# A minibinder sheet against two phosphatase helices

The surface this binder covers consists of two helices and an adjoining loop on the low molecular weight phosphotyrosine protein phosphatase of Cotesia glomerata. Valines and glycines lie there among long, charged side chains. All structures and binding effects here are computed predictions, with no experimental measurement behind them.

Target: MNKMSEKKRVLMVCLGNTCRSTMAEAIFDDYITKMGLKNTWEVNSAGLRGYHAGQTPDERALVTLRGRGIVNYSHKARVITKNDFYSHNWIFGMDQYNIEQLEKIKPEGSNAKIELLGSYNPNGDIIIEDPFPDKDCRGFVKAFEQSNSSIKNFLELNSKK

Starting minibinder, 94 residues: MRRYRLMVAVFAEDDDDDDGDVLHKVVTIDVDEDEVRRGKRIAVNVKLKDNISFLVLVRLFFKGGKALAEVTLIEIRNGEEKEVLKYVAPLKEL

Structure prediction before any mutation:
Amino acid sequence: MNKMSEKKRVLMVCLGNTCRSTMAEAIFDDYITKMGLKNTWEVNSAGLRGYHAGQTPDERALVTLRGRGIVNYSHKARVITKNDFYSHNWIFGMDQYNIEQLEKIKPEGSNAKIELLGSYNPNGDIIIEDPFPDKDCRGFVKAFEQSNSSIKNFLELNSKK
Amino acid sequence: MRRYRLMVAVFAEDDDDDDGDVLHKVVTIDVDEDEVRRGKRIAVNVKLKDNISFLVLVRLFFKGGKALAEVTLIEIRNGEEKEVLKYVAPLKEL
Repeated sequence: MNKMSEKKRVLMVCLGNTCRSTMAEAIFDDYITKMGLKNTWEVNSAGLRGYHAGQTPDERALVTLRGRGIVNYSHKARVITKNDFYSHNWIFGMDQYNIEQLEKIKPEGSNAKIELLGSYNPNGDIIIEDPFPDKDCRGFVKAFEQSNSSIKNFLELNSKK
Repeated sequence: MRRYRLMVAVFAEDDDDDDGDVLHKVVTIDVDEDEVRRGKRIAVNVKLKDNISFLVLVRLFFKGGKALAEVTLIEIRNGEEKEVLKYVAPLKEL
């Protein structure tokens, strides 16, 4: 039996796939790389809307990531598909609207766990609000910190058997 | 003449904060094309707290027609300096 077929796959989802979900993907990938867990874990990201499809992440997201030492992340926004629900074990939304939309479109037979990423934040502060309307980086920094704490805890809880 | 913007975020853990909150600031540096072509070096001190600051060192250059910055972040904590990060980032044309 090939153990590679049992890889744990995580999909980070926000509205447009240029802000919150890209930072969460980058953070998760950074953790699993530094922990030596890329044979066990895989992370991807997608958006609920195609408005930004093909675009690179918001510059404010990239500035925030670089300041935290994640300097090589690149991504092109894409829309979530039905196949994503069959190919991922967890699908994380950032806010309640994301969860509602994900549950609405989840196809029959999918075993993907749809959860708020921030539900793993040990500090509380569960809702990761959309920073896109901000004029500066403050909302991006907050979203980064919420995602970072949540991902660290999620991996700690799920990396021990 | 073309003008460019670099944004640099700096982060530090606050030893006095039991919640483990991270202090941060974002610095904006605006330069013109001549400064990039000359390879201007910029140094900015960024104070987060009385005992925590950053020296942000920037070296400007063109590569393949792109305006770029090499950013070096030096954390100064209780008077002790430590290089914590170095990277290259594109400048945003204004």

On the binder's first strand, Met7 rests on target Val63, while Phe11 spans target Gly67, Arg68 and Val141. On its second strand, His24 meets target Val141 and Val26 meets target Cys137. On its sixth, Leu85 covers target Gly67 and Gly69, Tyr87 lies against target Arg66 and Val71, and Ala89 also meets Arg66.

Each mutant makes two replacements in the current lead, the best design so far. They carry forward only if the mutant takes over that role.

## The first two strands and their connecting loop

Predicted affinity after F11S and P90L stands far below that of the starting design. No reliable pose emerges. Serine is too small to fill the space of the binder's Phe11 ring, a plausible cause, though replacing Pro90, which grazes target Arg66, may contribute.

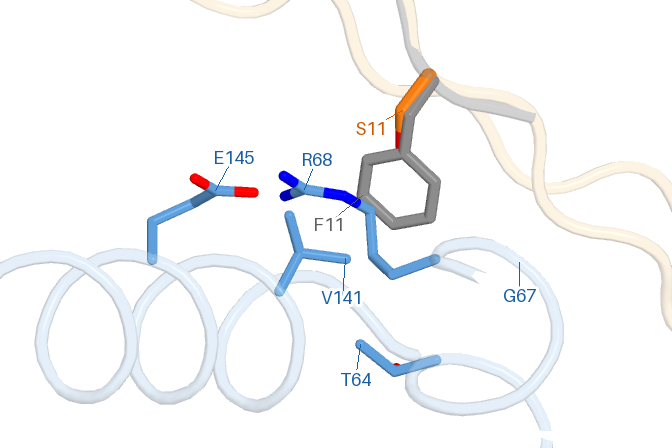
F11S laid onto the earlier pose, with the old side chain gray, the new one orange, and target residues including Gly67, Arg68 and Val141 blue. Here and below, any dashes link polar atoms that lie close in one sampled model; the description keeps to bonds found in a majority of the models.

The D19G and H24Y mutant's affinity is estimated to be higher than that of the current lead, so both replacements carry forward. Binder residue 19 has no lasting contact before or after. Tyr24, like histidine, lies on target Val141, and its larger ring may cover that nonpolar side chain better, although neither replacement is tested alone.

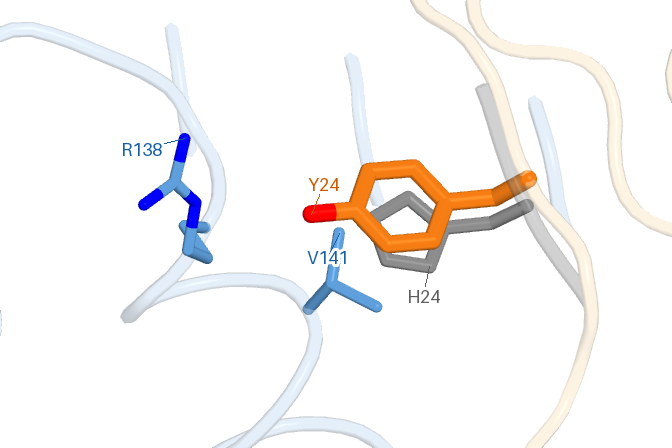
H24Y beside target Arg138 and Val141.

Let's talk about V22L and P90A. They leave predicted binding about the same and are not kept. In the binder's loop, Leu22 meets target Glu145 just as valine does, and residue 90 has no steady partner in either design.

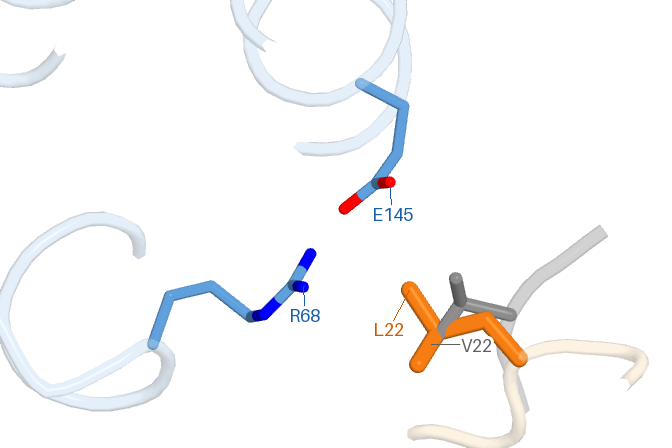
V22L beside target Arg68 and Glu145.

For Y24W with D34G, the computed call is better, and this mutant becomes the current lead. Binder Trp24 keeps target Val141 and adds Cys137 and Arg138, although binder Val22 loosens from target Glu145. Binder residue 34 stays off the interface, so the broader indole ring is the likelier, though unproven, cause.

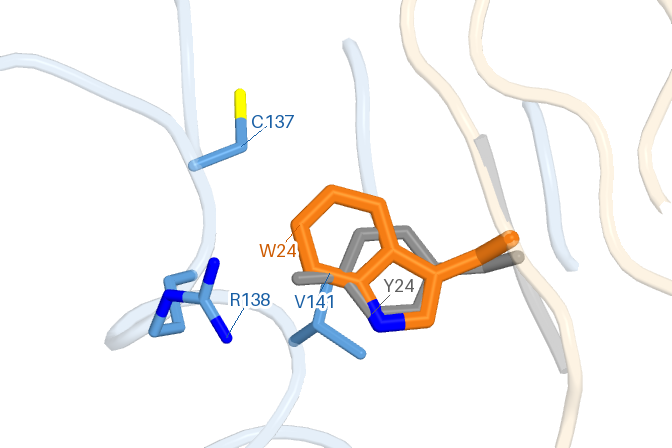
Y24W beside target Cys137, Arg138 and Val141.

## The first strand across the helices

Were the binder to take on F11V and P90D, the expected result would be a large loss of binding. Val11 retains target Gly67 and Arg68 but falls short of Val141, and Asp90 loses proline's light touch on target Arg66. Binder Trp24 trades target Arg138 for Thr64, Arg68 and a hydrogen bond to Glu145, apparently without compensating.

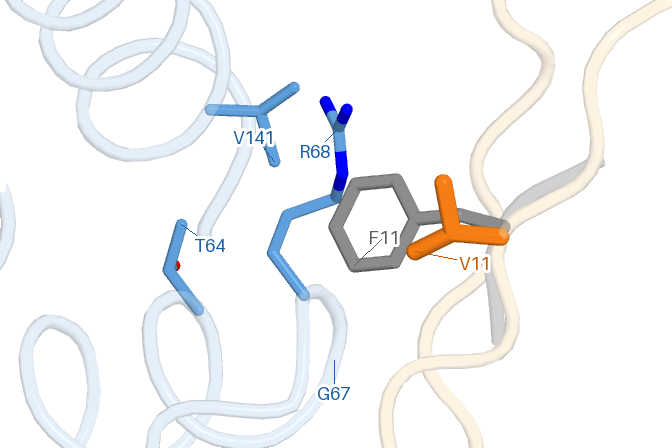
F11V beside target Gly67, Arg68 and Val141.

Think of M7F with A89P as a major downgrade to predicted binding. The new residues still meet target Val63 and Arg66, respectively, but binder Leu85 leaves target Gly67. The contacts explain little; proline, lacking a backbone NH, may disturb the sixth strand.

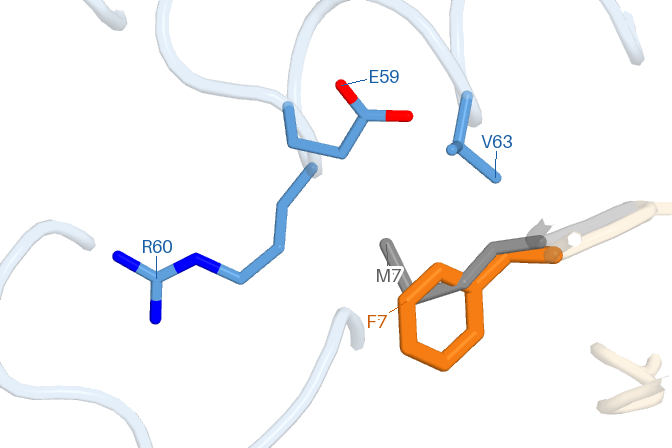
M7F beside target Glu59, Arg60 and Val63.

Modelled affinity after V8P and F11M stands far below that of the current lead. Binder Met11 meets target Thr64 and Gly67, giving up Arg68 and Val141, while residue 8 grazes target Arg66 and Val71 instead of Val63. The whole binder shifts, taking its Met7 and Ala9 off target Val63 and bringing its Asp21 near the like-charged target Asp136. Either a proline-distorted strand or the missing ring could be responsible.

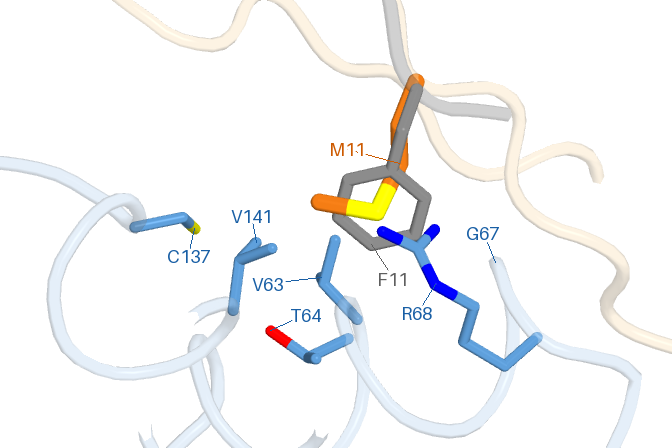
F11M, with the old binder laid onto the new pose, beside target Thr64, Gly67, Arg68 and Val141.

The M7R and F11H mutant's affinity is estimated to be much lower than the current lead's. Binder Arg7 still lies on target Val63. His11 hydrogen-bonds to target Arg68 and the Gly67 backbone but loses Val141, suggesting that these polar bonds do not repay lost nonpolar packing.

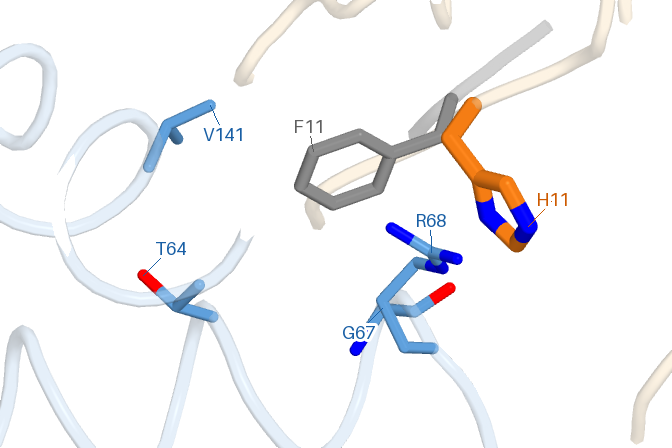
F11H beside target Gly67, Arg68 and Val141.

Consider M7T and F11D. They badly hurt predicted binding, and the binder cannot be placed with confidence. Threonine shortens the side chain that meets target Val63, while aspartate puts a charge where the ring meets target Val141. Both may be costly, even with target Arg68 nearby.

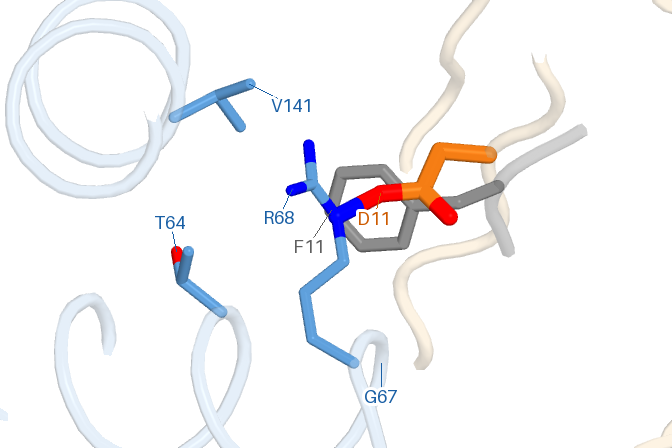
F11D beside target Gly67, Arg68 and Val141.

For A9Q with A89G, the prediction is far worse. Binder Ala9 sits snugly on target Val63, whereas glutamine only brushes it and its neighbors, and binder Phe11 loses target Val141, perhaps through crowding. Gly89 also gives up the methyl group that meets target Arg66.

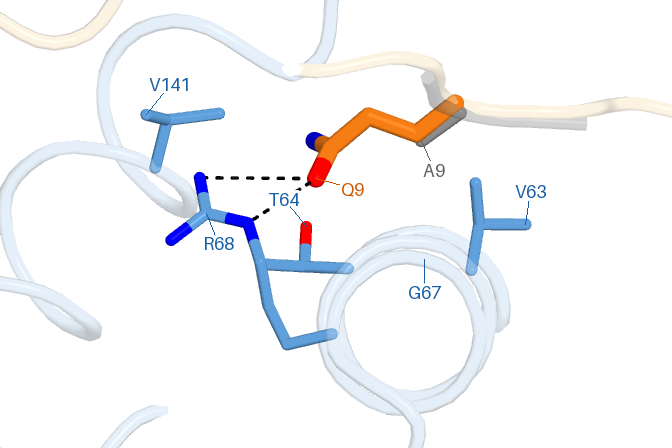
A9Q beside target Val63, Thr64, Gly67, Arg68 and Val141.

Were the binder to adopt F11L and K92R, the predicted result would be a loss of binding. Leu11 keeps the ring's target partners, and binder residue 92 has no stable contact either way. Binder Glu13 gains a salt bridge to target Arg68 but nears the like-charged Glu145, while binder Leu85 leaves target Gly67. Leucine may be only a partial substitute for a flat ring.

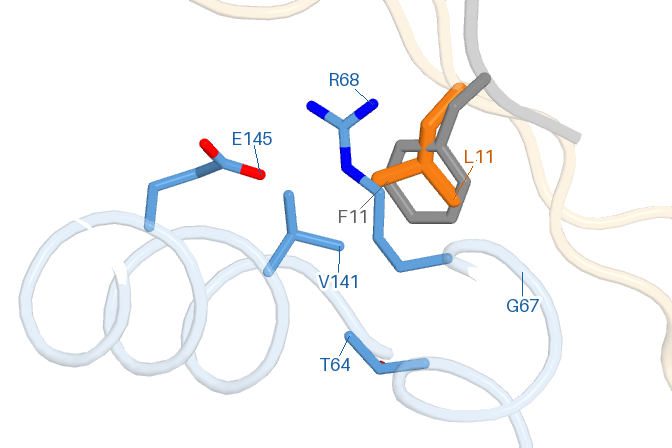
F11L beside target Gly67, Arg68, Val141 and Glu145.

## The sixth strand and the rest of the sheet

Think of F11K with L85F as a severe downgrade to modelled binding. There is no dependable pose to interpret. Binder Lys11 would bring positive charge toward target Arg68, and Phe85 may be too bulky against target Gly67 and Gly69.

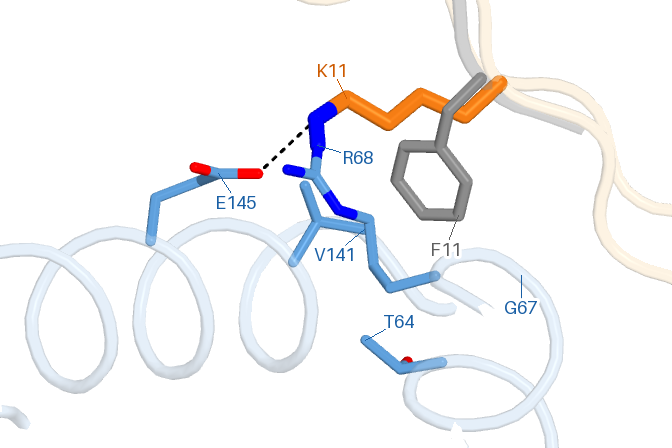
F11K beside target Gly67, Arg68 and Val141.

Computed affinity after W24E and L85S stands far below that of the current lead. Binder Glu24 keeps target Val141 but loses Cys137 and Arg138. Ser85 exchanges cover of the target glycines for a hydrogen bond to the Arg66 backbone. Both replacements remove nonpolar surface, a likely reason for the drop.

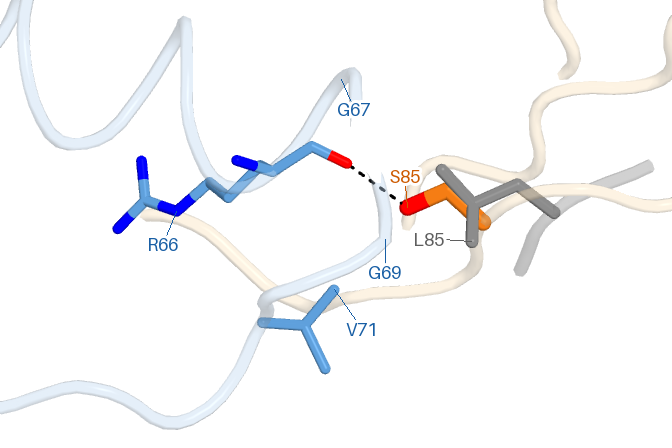
L85S beside target Arg66, Gly67 and Gly69.

The Y87Q and A89Y mutant's affinity is estimated to be far lower than the current lead's. Its placement is uncertain. Removing the binder ring that lies on target Arg66 and Val71 could be the cause, as could adding a ring where alanine fits.

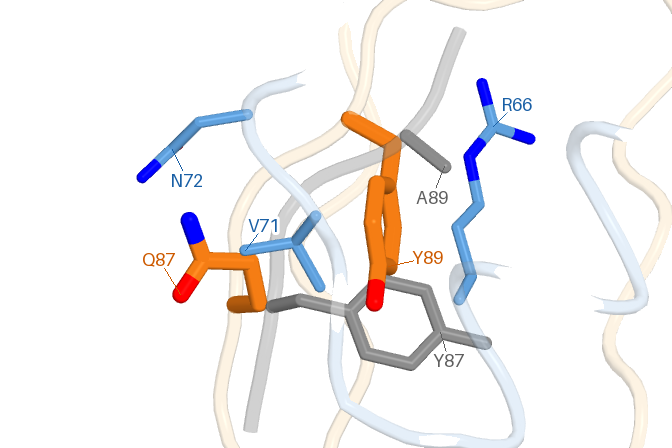
Y87Q and A89Y beside target Arg66, Val71 and Asn72.

Let's turn to W24M and P90D. They sharply reduce predicted binding. Binder Met24 holds target Arg138 and Val141 but not Cys137, and Asp90 no longer skims target Arg66. The narrower side chain at 24 may matter, but its effect cannot be separated from that of the added charge.

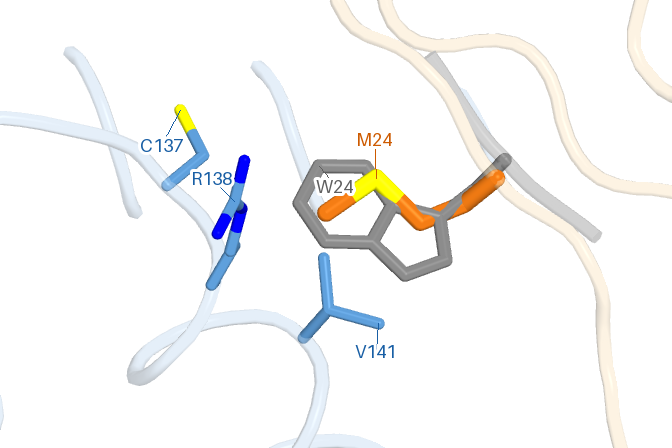
W24M beside target Cys137, Arg138 and Val141.

For L85Q with A89I, the computed call is much worse. Binder Gln85, like serine earlier, bonds to the backbone of target Arg66 and uncovers the glycines. Ile89 still meets Arg66. Lost packing at 85 is again a plausible cause, though extra bulk at 89 may contribute.

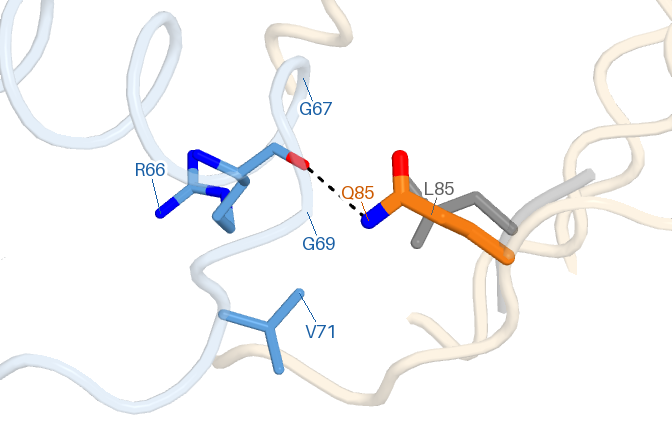
L85Q beside target Arg66, Gly67 and Gly69.

Were the binder to take on F11Y and L85I, a large loss of binding would be expected. Tyr11 keeps phenylalanine's partners and adds target Thr64, while Ile85 keeps target Gly69 but loses Gly67. These modest changes hardly explain the outcome; burying a hydroxyl or branching closer to the backbone might carry a cost.

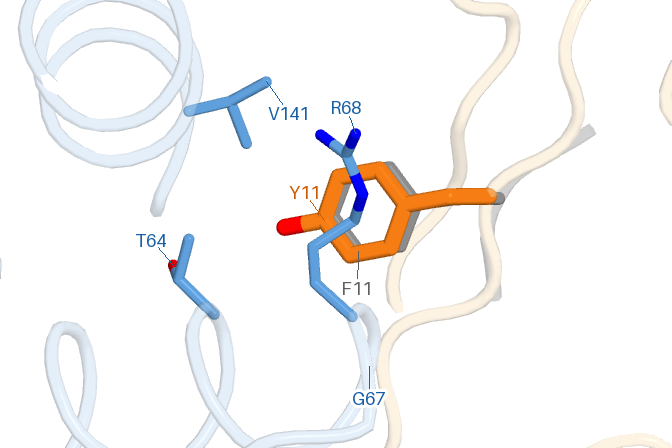
F11Y beside target Thr64, Gly67, Arg68 and Val141.

Think of V22I with A89Y as a steep downgrade to predicted binding. Binder residue 22 only skims target Glu145 in either form. Tyr89 keeps target Arg66 and adds a hydrogen bond to target Glu59, so the contacts do not account for the loss. The ring may simply be too large here.

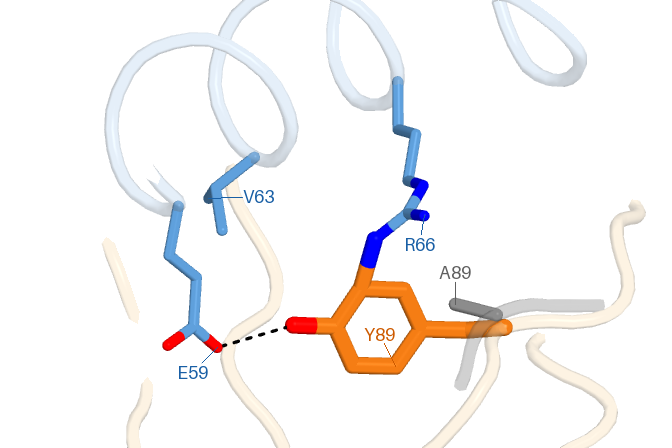
A89Y beside target Glu59, Val63 and Arg66.

## The whole interface

The best design is the mutant made by Y24W and D34G. Relative to the start it carries D19G, H24W and D34G, and it is predicted to bind far better, with a confidently modelled interface.

Final sequence: MRRYRLMVAVFAEDDDDDGGDVLWKVVTIDVDEGEVRRGKRIAVNVKLKDNISFLVLVRLFFKGGKALAEVTLIEIRNGEEKEVLKYVAPLKEL

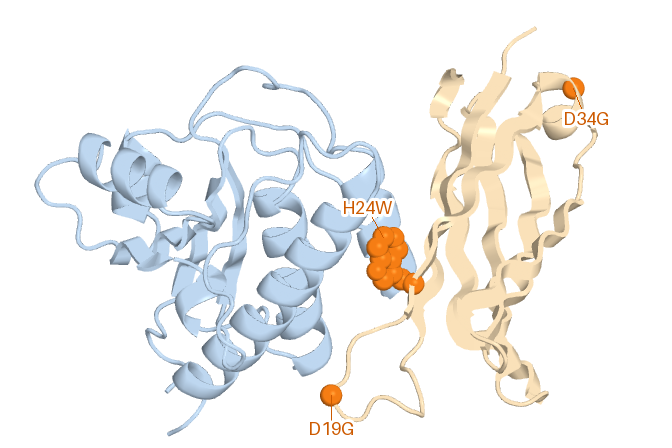
The final complex, with the target pale blue, the binder pale orange, and side chains that differ from the start as orange spheres.

Because replacements come in pairs, preferences at single positions are inferences. The predictions favor a largely nonpolar binder sheet, with Phe11 bridging target Gly67, Arg68 and Val141, and a broad Trp24 ring over target Cys137, Arg138 and Val141. Around these, they favor keeping Leu85 on the target glycines, Tyr87 on target Arg66 and Val71, Met7 on target Val63, and small alanines at 9 and 89. Binder Val26 also contacts the target but is untested.

The predictions argue against small, polar or charged side chains at binder positions 11, 24 and 85, bulk at 9 and 89, and new prolines within the contacting strands. Even close substitutes for Phe11 and Leu85 appear in poorer mutants. On this surface, the predictions favor closely fitted nonpolar packing over hydrogen bonds gained at its expense.